# A nanobody at a helix and loop of cyclic pyranopterin monophosphate synthase

A glutamate sits at the end of a short helix in cyclic pyranopterin monophosphate synthase, just where the chain turns into a loop. It offers a partner both a negative charge and a backbone that can form hydrogen bonds. This enzyme is our target, and the binder is a 125-residue nanobody.

Target sequence: MAAKKLTHLDEKGAARMVDVSSKPVTSRSATAKGRVTMQPATLKLIAEDGLKKGNALEVARLAGIMAAKRTADLIPLCHPLAITKVEVDLKMDKKAGTVEVEATVKVAGQTGVEMEALTAVSVTCLTLYDMAKAVDRGMTIGDIRLTRKTGGKSGDYKAK

Starting nanobody: EVQLVESGGGLVQPGGSLRLSCAASGFDFKYSAMSWVRQAPGKGLEWIGRIIHDGDAKYNPSLKSLVTISRDNSKNTLYLQMNSLRAEDTATYYCAKKGSYYSYSSDEIEGLKYWGQGTTVTVSS

Predicted structure:
Amino acid sequence: MAAKKLTHLDEKGAARMVDVSSKPVTSRSATAKGRVTMQPATLKLIAEDGLKKGNALEVARLAGIMAAKRTADLIPLCHPLAITKVEVDLKMDKKAGTVEVEATVKVAGQTGVEMEALTAVSVTCLTLYDMAKAVDRGMTIGDIRLTRKTGGKSGDYKAK
Amino acid sequence: EVQLVESGGGLVQPGGSLRLSCAASGFDFKYSAMSWVRQAPGKGLEWIGRIIHDGDAKYNPSLKSLVTISRDNSKNTLYLQMNSLRAEDTATYYCAKKGSYYSYSSDEIEGLKYWGQGTTVTVSS
């Protein structure tokens, strides 16, 4: 059976960046989701702007946007990209006890933006935790996943 | 609907003390940050301070020695205690709160969406 060769490794198994210099510049997007689970009282404090550090949702949204642009600084083998759009949406789900996070990133470039979308969600969730941790250290961050991508060599993807 | 109703204003002599109240309804008061703002005649708005759910308060540094903000969450009531009042403390005093939406600001007055009608304090002999 022919083994599928990992593209981030050289012949000695050492990590390396994939060369994309020959790929066409195309429109590409990716969407990721995640959530922060918390106590009902914590959700109410967030809803009423009652936290000491200020408005948790807006600060977290901005942090996620900034993190998407900084992904190559954080994920060692990611290419720096001239991102054209980052959207981060946060929705409180009072019944589930969660803040649901969704990030969509777009580029005109030679590689996809899956890691940028995932990083945006991750940092949004971390920032939500930081903003509310004084009142709820038991919050959990979870279910961070890619849900959609468009464009590029491998075509479109949409999670079930 | 959010309602904020200030009371306790009136005429007070210099050096006197006064406690203002703000009755709140139409929202989850005990979770909400609440602010006091004043406006002297012919002047702009001056932020006094804000208090969060657990009673932690932040004040305008220029007023910190003169005022104390407190809250009684069981009565949905916000208070402003003022001491050693001076003529320049003559103003209309407002309680206010920010909206719940996606707003972020380091400006203490920016984003205050809901306001009471105000109560007037006059400091005069």
């Amino acid at each position: 059976m022919a083994a599928k060769k990992l593209t981030h490794l050289d012949e000695k198994g050492a990590a390396r960046m994939v060369d994309v210099s020959s790929k066409p510049v195309t429109s590409r997007s990716a969407t990721a989701k995640g959530r922060v689970t918390m106590q009902p009282a914590t959700l109410k404090l967030i809803a009423e702007d009652g936290l000491k550090k200020g408005n948790a949702l807006e600060v977290a949204r901005l942090a996620g946007i900034m993190a998407a642009k900084r992904t190559a600084d954080l994920i060692p083998l990611c290419h720096p990209l001239a991102i054209t759009k980052v959207e981060v949406d946060l929705k409180m789900d009072k019944k589930a006890g969660t803040v649901e996070v969704e990030a969509t990133v777009k580029v005109a470039g030679q590689t996809g933006v899956e890691m940028e979308a995932l990083t945006a969600v991750s940092v949004t969730c971390l920032t939500l935790y930081d903003m509310a941790k004084a009142v709820d250290r038991g919050m959990t961050i979870g279910d961070i996943r890619l849900t959609r991508k468009t464009g590029g060599k491998s075509g479109d993807y949409k999670a079930k | 609907e959010v309602q904020l109703v200030e009371s306790g204003g009136g005429l007070v002599q210099p050096g006197g003390s006064l406690r203002l109240s703000c009755a709140a309804s139409g929202f989850d008061f005990k979770y909400s940050a609440m602010s006091w703002v004043r406006q002297a005649p012919g002047k702009g708005l001056e932020w006094i301070g804000r208090i969060i759910h657990d009673g932690d308060a932040k004040y305008n540094p220029s007023l910190k020695s003169l005022v104390t903000i407190s809250r009684d969450n069981s009565k949905n009531t916000l208070y402003l205690q003022m001491n050693s009042l001076r003529a320049e403390d003559t103003a209309t005093y407002y309680c206010a709160k920010k909206g719940s939406y996606y707003s972020y600001s380091s400006d203490e007055i920016e984003g205050l969406k809901y306001w009471g009608q105000g109560t007037t304090v006059t400091v005069s002999s």

The glutamate is target E48. Numbering runs sequentially along each chain and follows no antibody scheme. A script chooses the substitutions, and each mutant is compared with the parent sequence, the best design up to that point. All structures and binding effects here are predictions, and experiments could tell a different story.

## The nanobody's binding loops

Q: What does Y31F+Y101L do? It removes a hydroxyl from CDR1 and trades an aromatic ring for a branched side chain in CDR3. The starting nanobody cannot be placed reliably on the target, so neither tyrosine has known contacts.

A: Predicted binding stays about the same, and the parent sequence is kept. The mutant's placement is also uncertain, leaving no contacts to interpret.

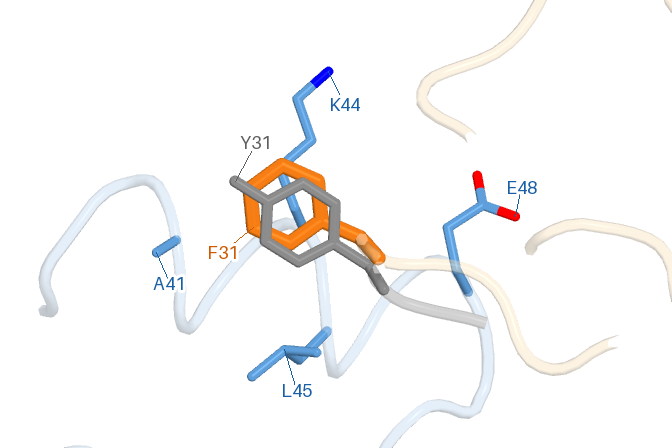
Binder Y31F, with the old side chain in gray, the new one in orange and target A41, K44, L45 and E48 in blue. Here and below, any dashes link polar atoms that lie close in one sampled model; the text goes by what most predictions agree on, which may be fewer bonds.

Q: How does H53Y+Y101P fare? It puts a larger ring in CDR2 and a proline in CDR3, again where the old residues have no dependable contacts.

A: The pair is predicted to leave binding essentially unchanged and is set aside. Proline restricts the shapes a loop can take, but no well-defined binding mode emerges here.

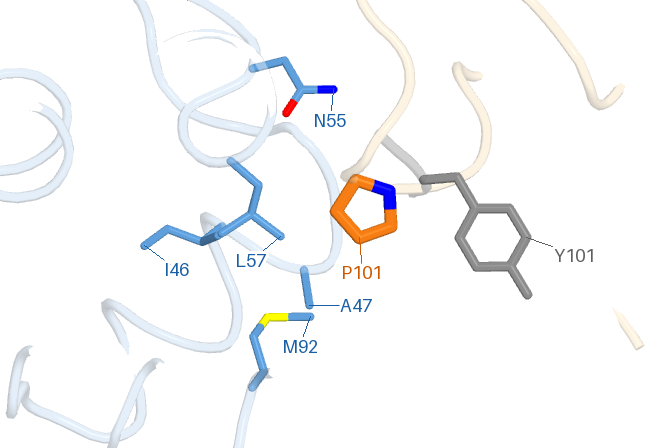
Binder Y101P, shown with target I46, A47, N55, L57 and M92.

Q: What about Y101P+G111S? Both substitutions fall in CDR3, and what the original tyrosine and glycine touch is unknown.

A: Again there is little difference in predicted binding, so the starting design remains the parent sequence. Both substitutions should reduce backbone freedom, yet the nanobody's position stays unresolved.

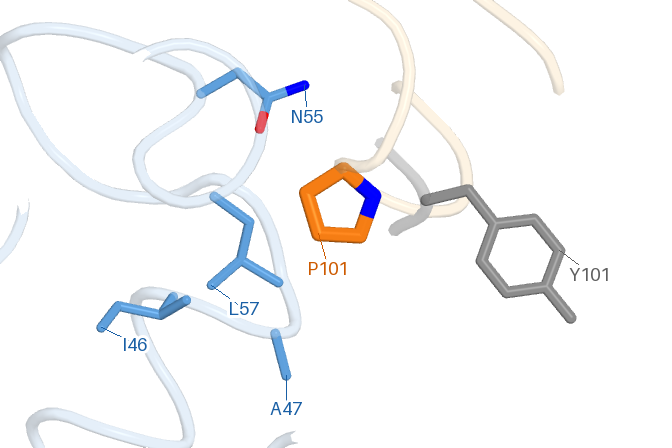
Binder Y101P, with target I46, A47, N55 and L57.

## CDR2 and the middle of CDR3

Q: What happens with D56Y? It replaces a short, acidic CDR2 side chain, whose contacts cannot be assigned, with a neutral aromatic one.

A: This substitution is predicted to strengthen binding, and the mutant becomes the parent sequence. The nanobody now has a credible position, with its Y56 against target K52. An aspartate might seem the natural partner for lysine, but lysine also has a long hydrocarbon stem, and a ring resting along it may account for the gain.

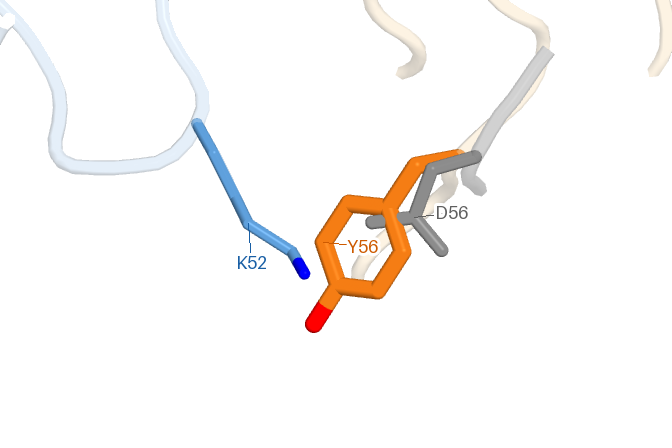
Binder D56Y beside target K52.

Q: What does H53Y do on its own? In the new parent sequence, binder H53 lies against target L45.

A: It is predicted to weaken binding and is dropped. The complex becomes too uncertain to read. Perhaps the larger ring is hard to accommodate in this parent sequence, though there are no contacts to confirm that.

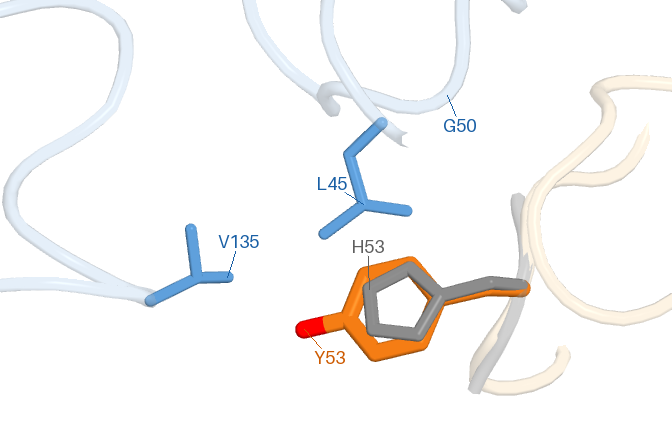
Binder H53Y, with target L45, G50 and V135.

Q: How does CDR3 respond to Y102K? The tyrosine only grazes target N55 and E58, and lysine brings a positive charge.

A: Predicted binding weakens, so the tyrosine stays. The mutant has no trustworthy placement, and hence no evidence of a salt bridge to target E58. The ring may matter more than its light contacts suggest, possibly by supporting the loop's shape.

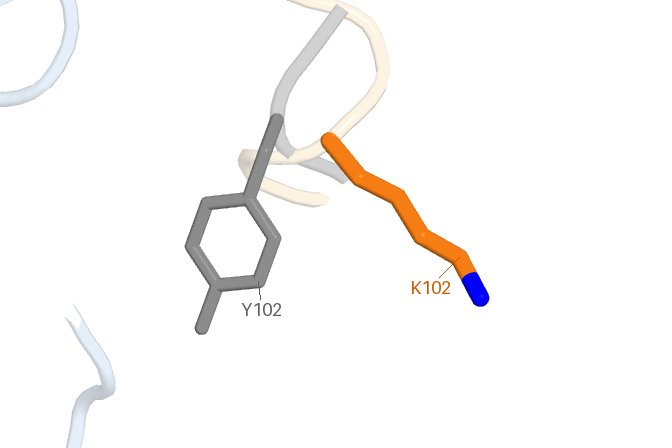
Binder Y102K, with the old binder laid onto the new pose and no target residue close enough to draw.

Q: What follows from I52Q? This CDR2 isoleucine rests on target G50 and K52, and glutamine is more polar and more flexible.

A: The substitution is predicted to weaken binding and is not kept. The nanobody again loses its defined position, which suggests that a firm, nonpolar side chain suits this stretch of target loop.

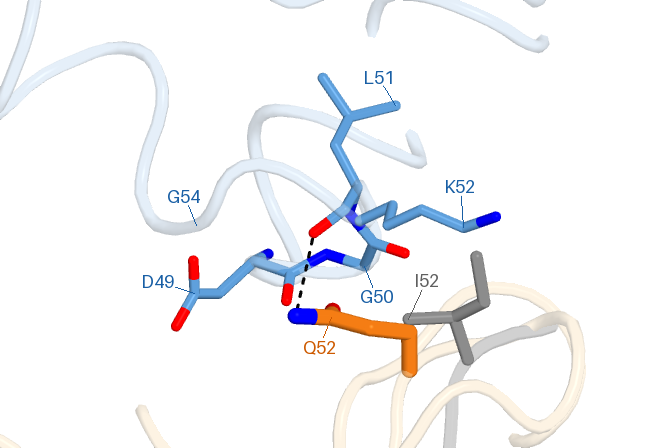
Binder I52Q, with target D49, G50, L51, K52 and G54.

## The nonpolar surfaces around target L57 and L45

Q: What does Y101P do with D56Y already present? Binder Y101 makes only glancing contact with target N55.

A: Here proline is predicted to strengthen binding, and D56Y+Y101P becomes the parent sequence. P101 nestles against target A47, L57 and M92, while its backbone hydrogen-bonds to target N55. CDR1 also engages target E48: binder S32 touches it and forms a hydrogen bond, and binder A33 bonds to it backbone to backbone. In exchange, binder S100 loses a hydrogen bond to the target A47 backbone, and binder Y104 leaves target V59.

The compact ring probably lets CDR3 settle onto the nonpolar patch, drawing CDR1 closer. Earlier mutants with this proline show no predicted gain, so its benefit may depend on D56Y.

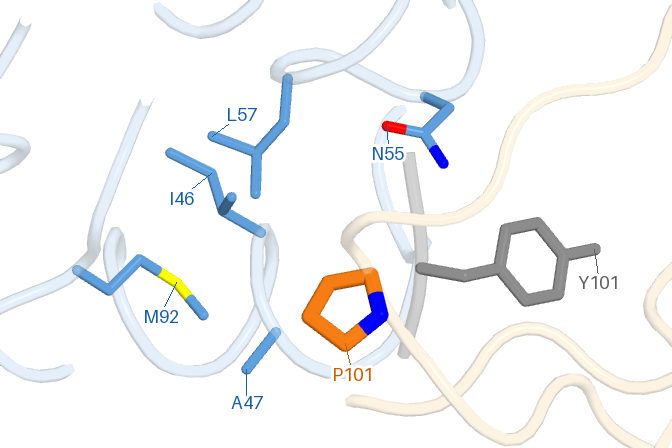
Binder Y101P among target I46, A47, N55, L57 and M92.

Q: What does H53Y+G111S do in this setting? Binder H53 touches target L45 and hydrogen-bonds to the target G50 backbone, while binder G111 has no lasting contact with the target.

A: The pair is predicted to strengthen binding slightly, and both substitutions join the parent sequence. Y53 gives up the hydrogen bond but reaches target V135 as well as L45. S111 makes no consistent contact.

The wider nonpolar contact may help, but neither substitution can take the credit alone. Since H53Y is predicted to weaken binding in an earlier parent sequence, any advantage seems to depend on its surroundings.

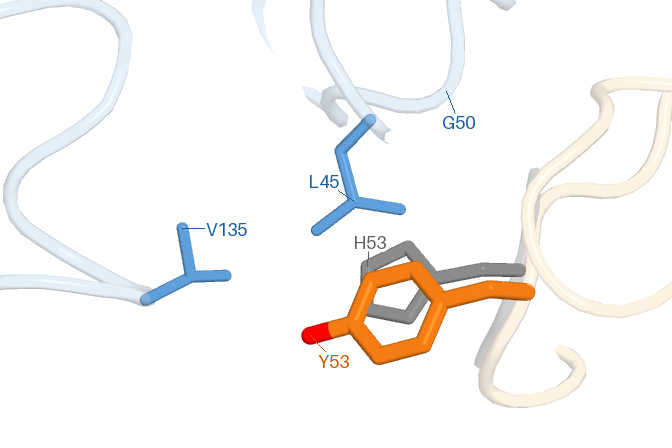
Binder H53Y, shown alongside target L45, G50 and V135.

## Around target E48 and D49

Q: What is the effect of A33T+P101Y? Binder A33 shares a backbone hydrogen bond with target E48. Binder P101, which reverts to tyrosine, contacts target A47, L57 and M92 and bonds to N55.

A: This mutant is predicted to weaken binding greatly and is discarded. T33 touches target E48, keeps a backbone hydrogen bond to it and also bonds to the backbones of E48 and D49. Y101 lies against target D49 and N55. Binder D54 gains a salt bridge with target K52, and binder Y102 meets target L90, but binder Y31 and S32 both lose hold of E48.

The new contacts apparently cannot make up for those lost by the proline and CDR1. With two substitutions at once, the blame cannot be divided.

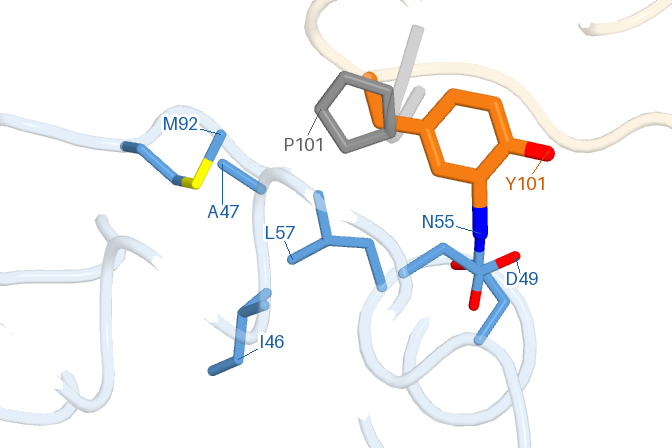
Binder P101Y, with target I46, A47, D49, N55, L57 and M92.

Q: What about A33R? It replaces the alanine whose backbone pairs with target E48, putting a long, positive side chain near two acidic residues.

A: Predicted binding weakens sharply, and alanine is retained. R33 hydrogen-bonds to the backbones of target D49 and L51 without forming a salt bridge, and the backbone pairing with E48 disappears. Binder Y31, S32 and I52 lose their packing against target A41, E48 and G50, respectively. Binder Y102 gains a bond to the target L90 backbone, but binder D28 ends up against the like-charged E48.

Arginine's bulk probably shifts CDR1 out of place. Both mutants at this position are consistent with a preference for a small side chain.

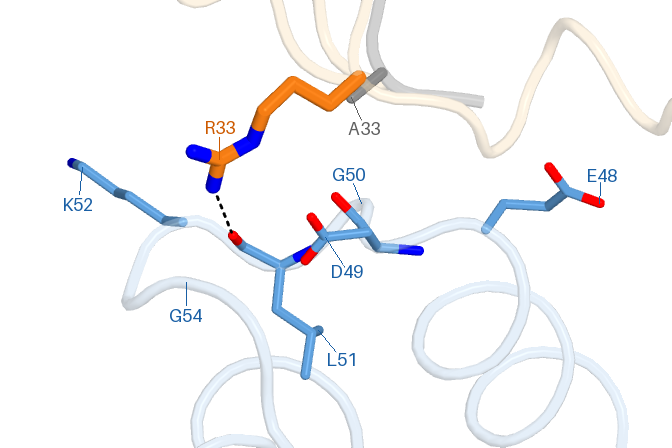
Binder A33R, with target E48, D49, G50, L51, K52 and G54.

Q: How does K97R compare? This CDR3 lysine forms a salt bridge with target E48, and arginine carries the same charge.

A: The swap is predicted to weaken binding, so lysine remains. R97 keeps the salt bridge, but binder Y31 loses contact with E48, and binder P101 loses its bond to target N55 and its contact with L57. The broader charged group may preserve the ion pair at the cost of nudging nearby loops.

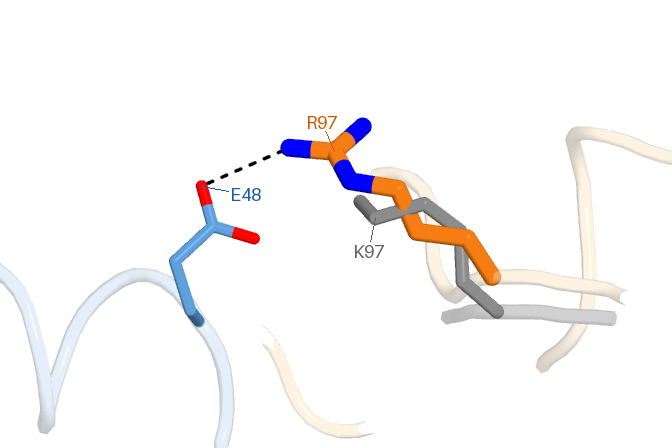
Binder K97R beside target E48.

## CDR3 and the strand around target M92

Q: What does P101L do? Leucine is also nonpolar, and the proline it replaces sits against target A47, L57 and M92, with a backbone bond to N55.

A: Leucine is predicted to weaken binding severely and is not carried forward. No reliable complex remains to inspect. Together with the tyrosine results, this suggests that the position depends on proline's compact shape or constrained backbone, beyond its nonpolar character.

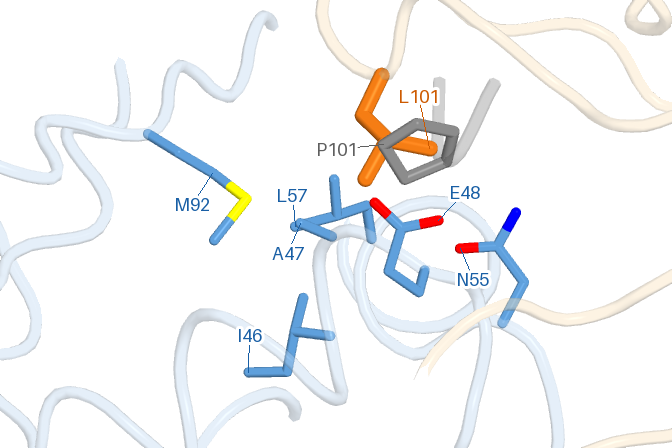
Binder P101L, with target I46, A47, E48, N55, L57 and M92.

Q: What comes of Y102E? Binder Y102 now lies across target L57, K91 and M92 and hydrogen-bonds to the M92 backbone. Glutamate replaces its ring with a negative charge.

A: Weaker binding is predicted, and the parent sequence stands. E102 keeps only the contact with target L57 and forms no salt bridge with K91. Binder S32 lets go of target E48, and binder P101 of target M92. Binder D28, A33 and I52 pick up contacts with target K44, D49 and L51, respectively, apparently without compensating. Since lysine is also unfavorable here, losing the ring is a likelier cause than the sign of the charge.

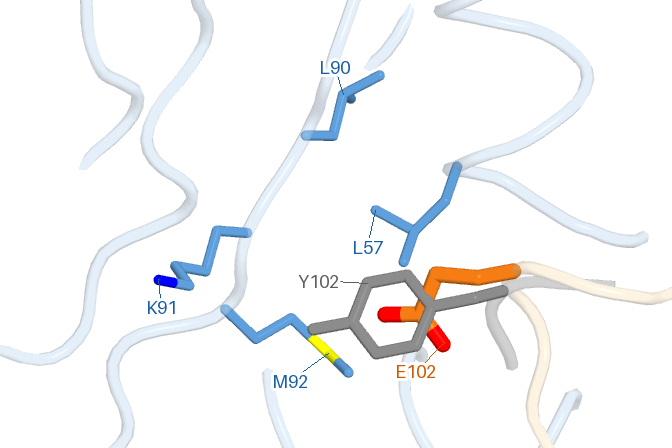
Binder Y102E, with target L57, L90, K91 and M92.

## The whole interface

The best design overall is H53Y+D56Y+Y101P+G111S. It is predicted to bind far more strongly than the starting nanobody, with moderate confidence in the modelled interface.

Final nanobody: EVQLVESGGGLVQPGGSLRLSCAASGFDFKYSAMSWVRQAPGKGLEWIGRIIYDGYAKYNPSLKSLVTISRDNSKNTLYLQMNSLRAEDTATYYCAKKGSPYSYSSDEIESLKYWGQGTTVTVSS

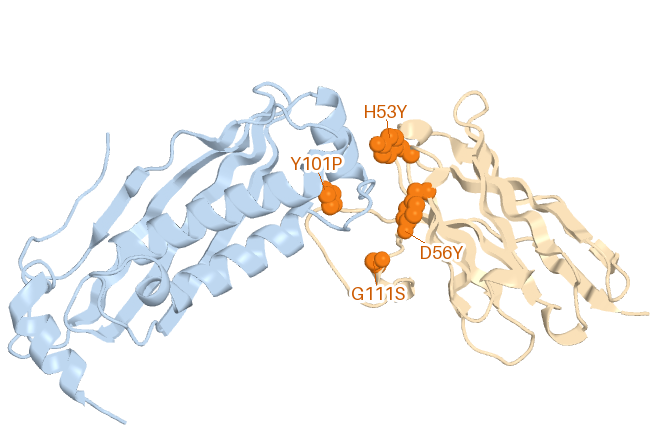
The final complex, with the target in pale blue, the binder in pale orange and the side chains that differ from the start as orange spheres.

The predictions favor a binder that closely surrounds target E48. Binder Y31 lies along its helix, S32 and the A33 backbone supply hydrogen bonds, and K97 provides a salt bridge. Binder R50 and K98 pair with neighboring target D49, although no mutant tests either position.

On the target's nonpolar patch around L57 and M92, the predictions favor proline at binder position 101 and tyrosine at 102, with binder Y104 resting nearby on target N55 and E58. Against target K52, they favor the binder's nonpolar I52 and aromatic Y56. The case for binder Y53 and S111 is slight and rests on the two together.

The substitutions to avoid, by these predictions, are a bulky residue at binder position 33, glutamine at 52, arginine at 97, leucine or tyrosine at 101, and a charged side chain at 102. At this site, a snug fit across the loops appears to count for more than adding a charge near an opposite one.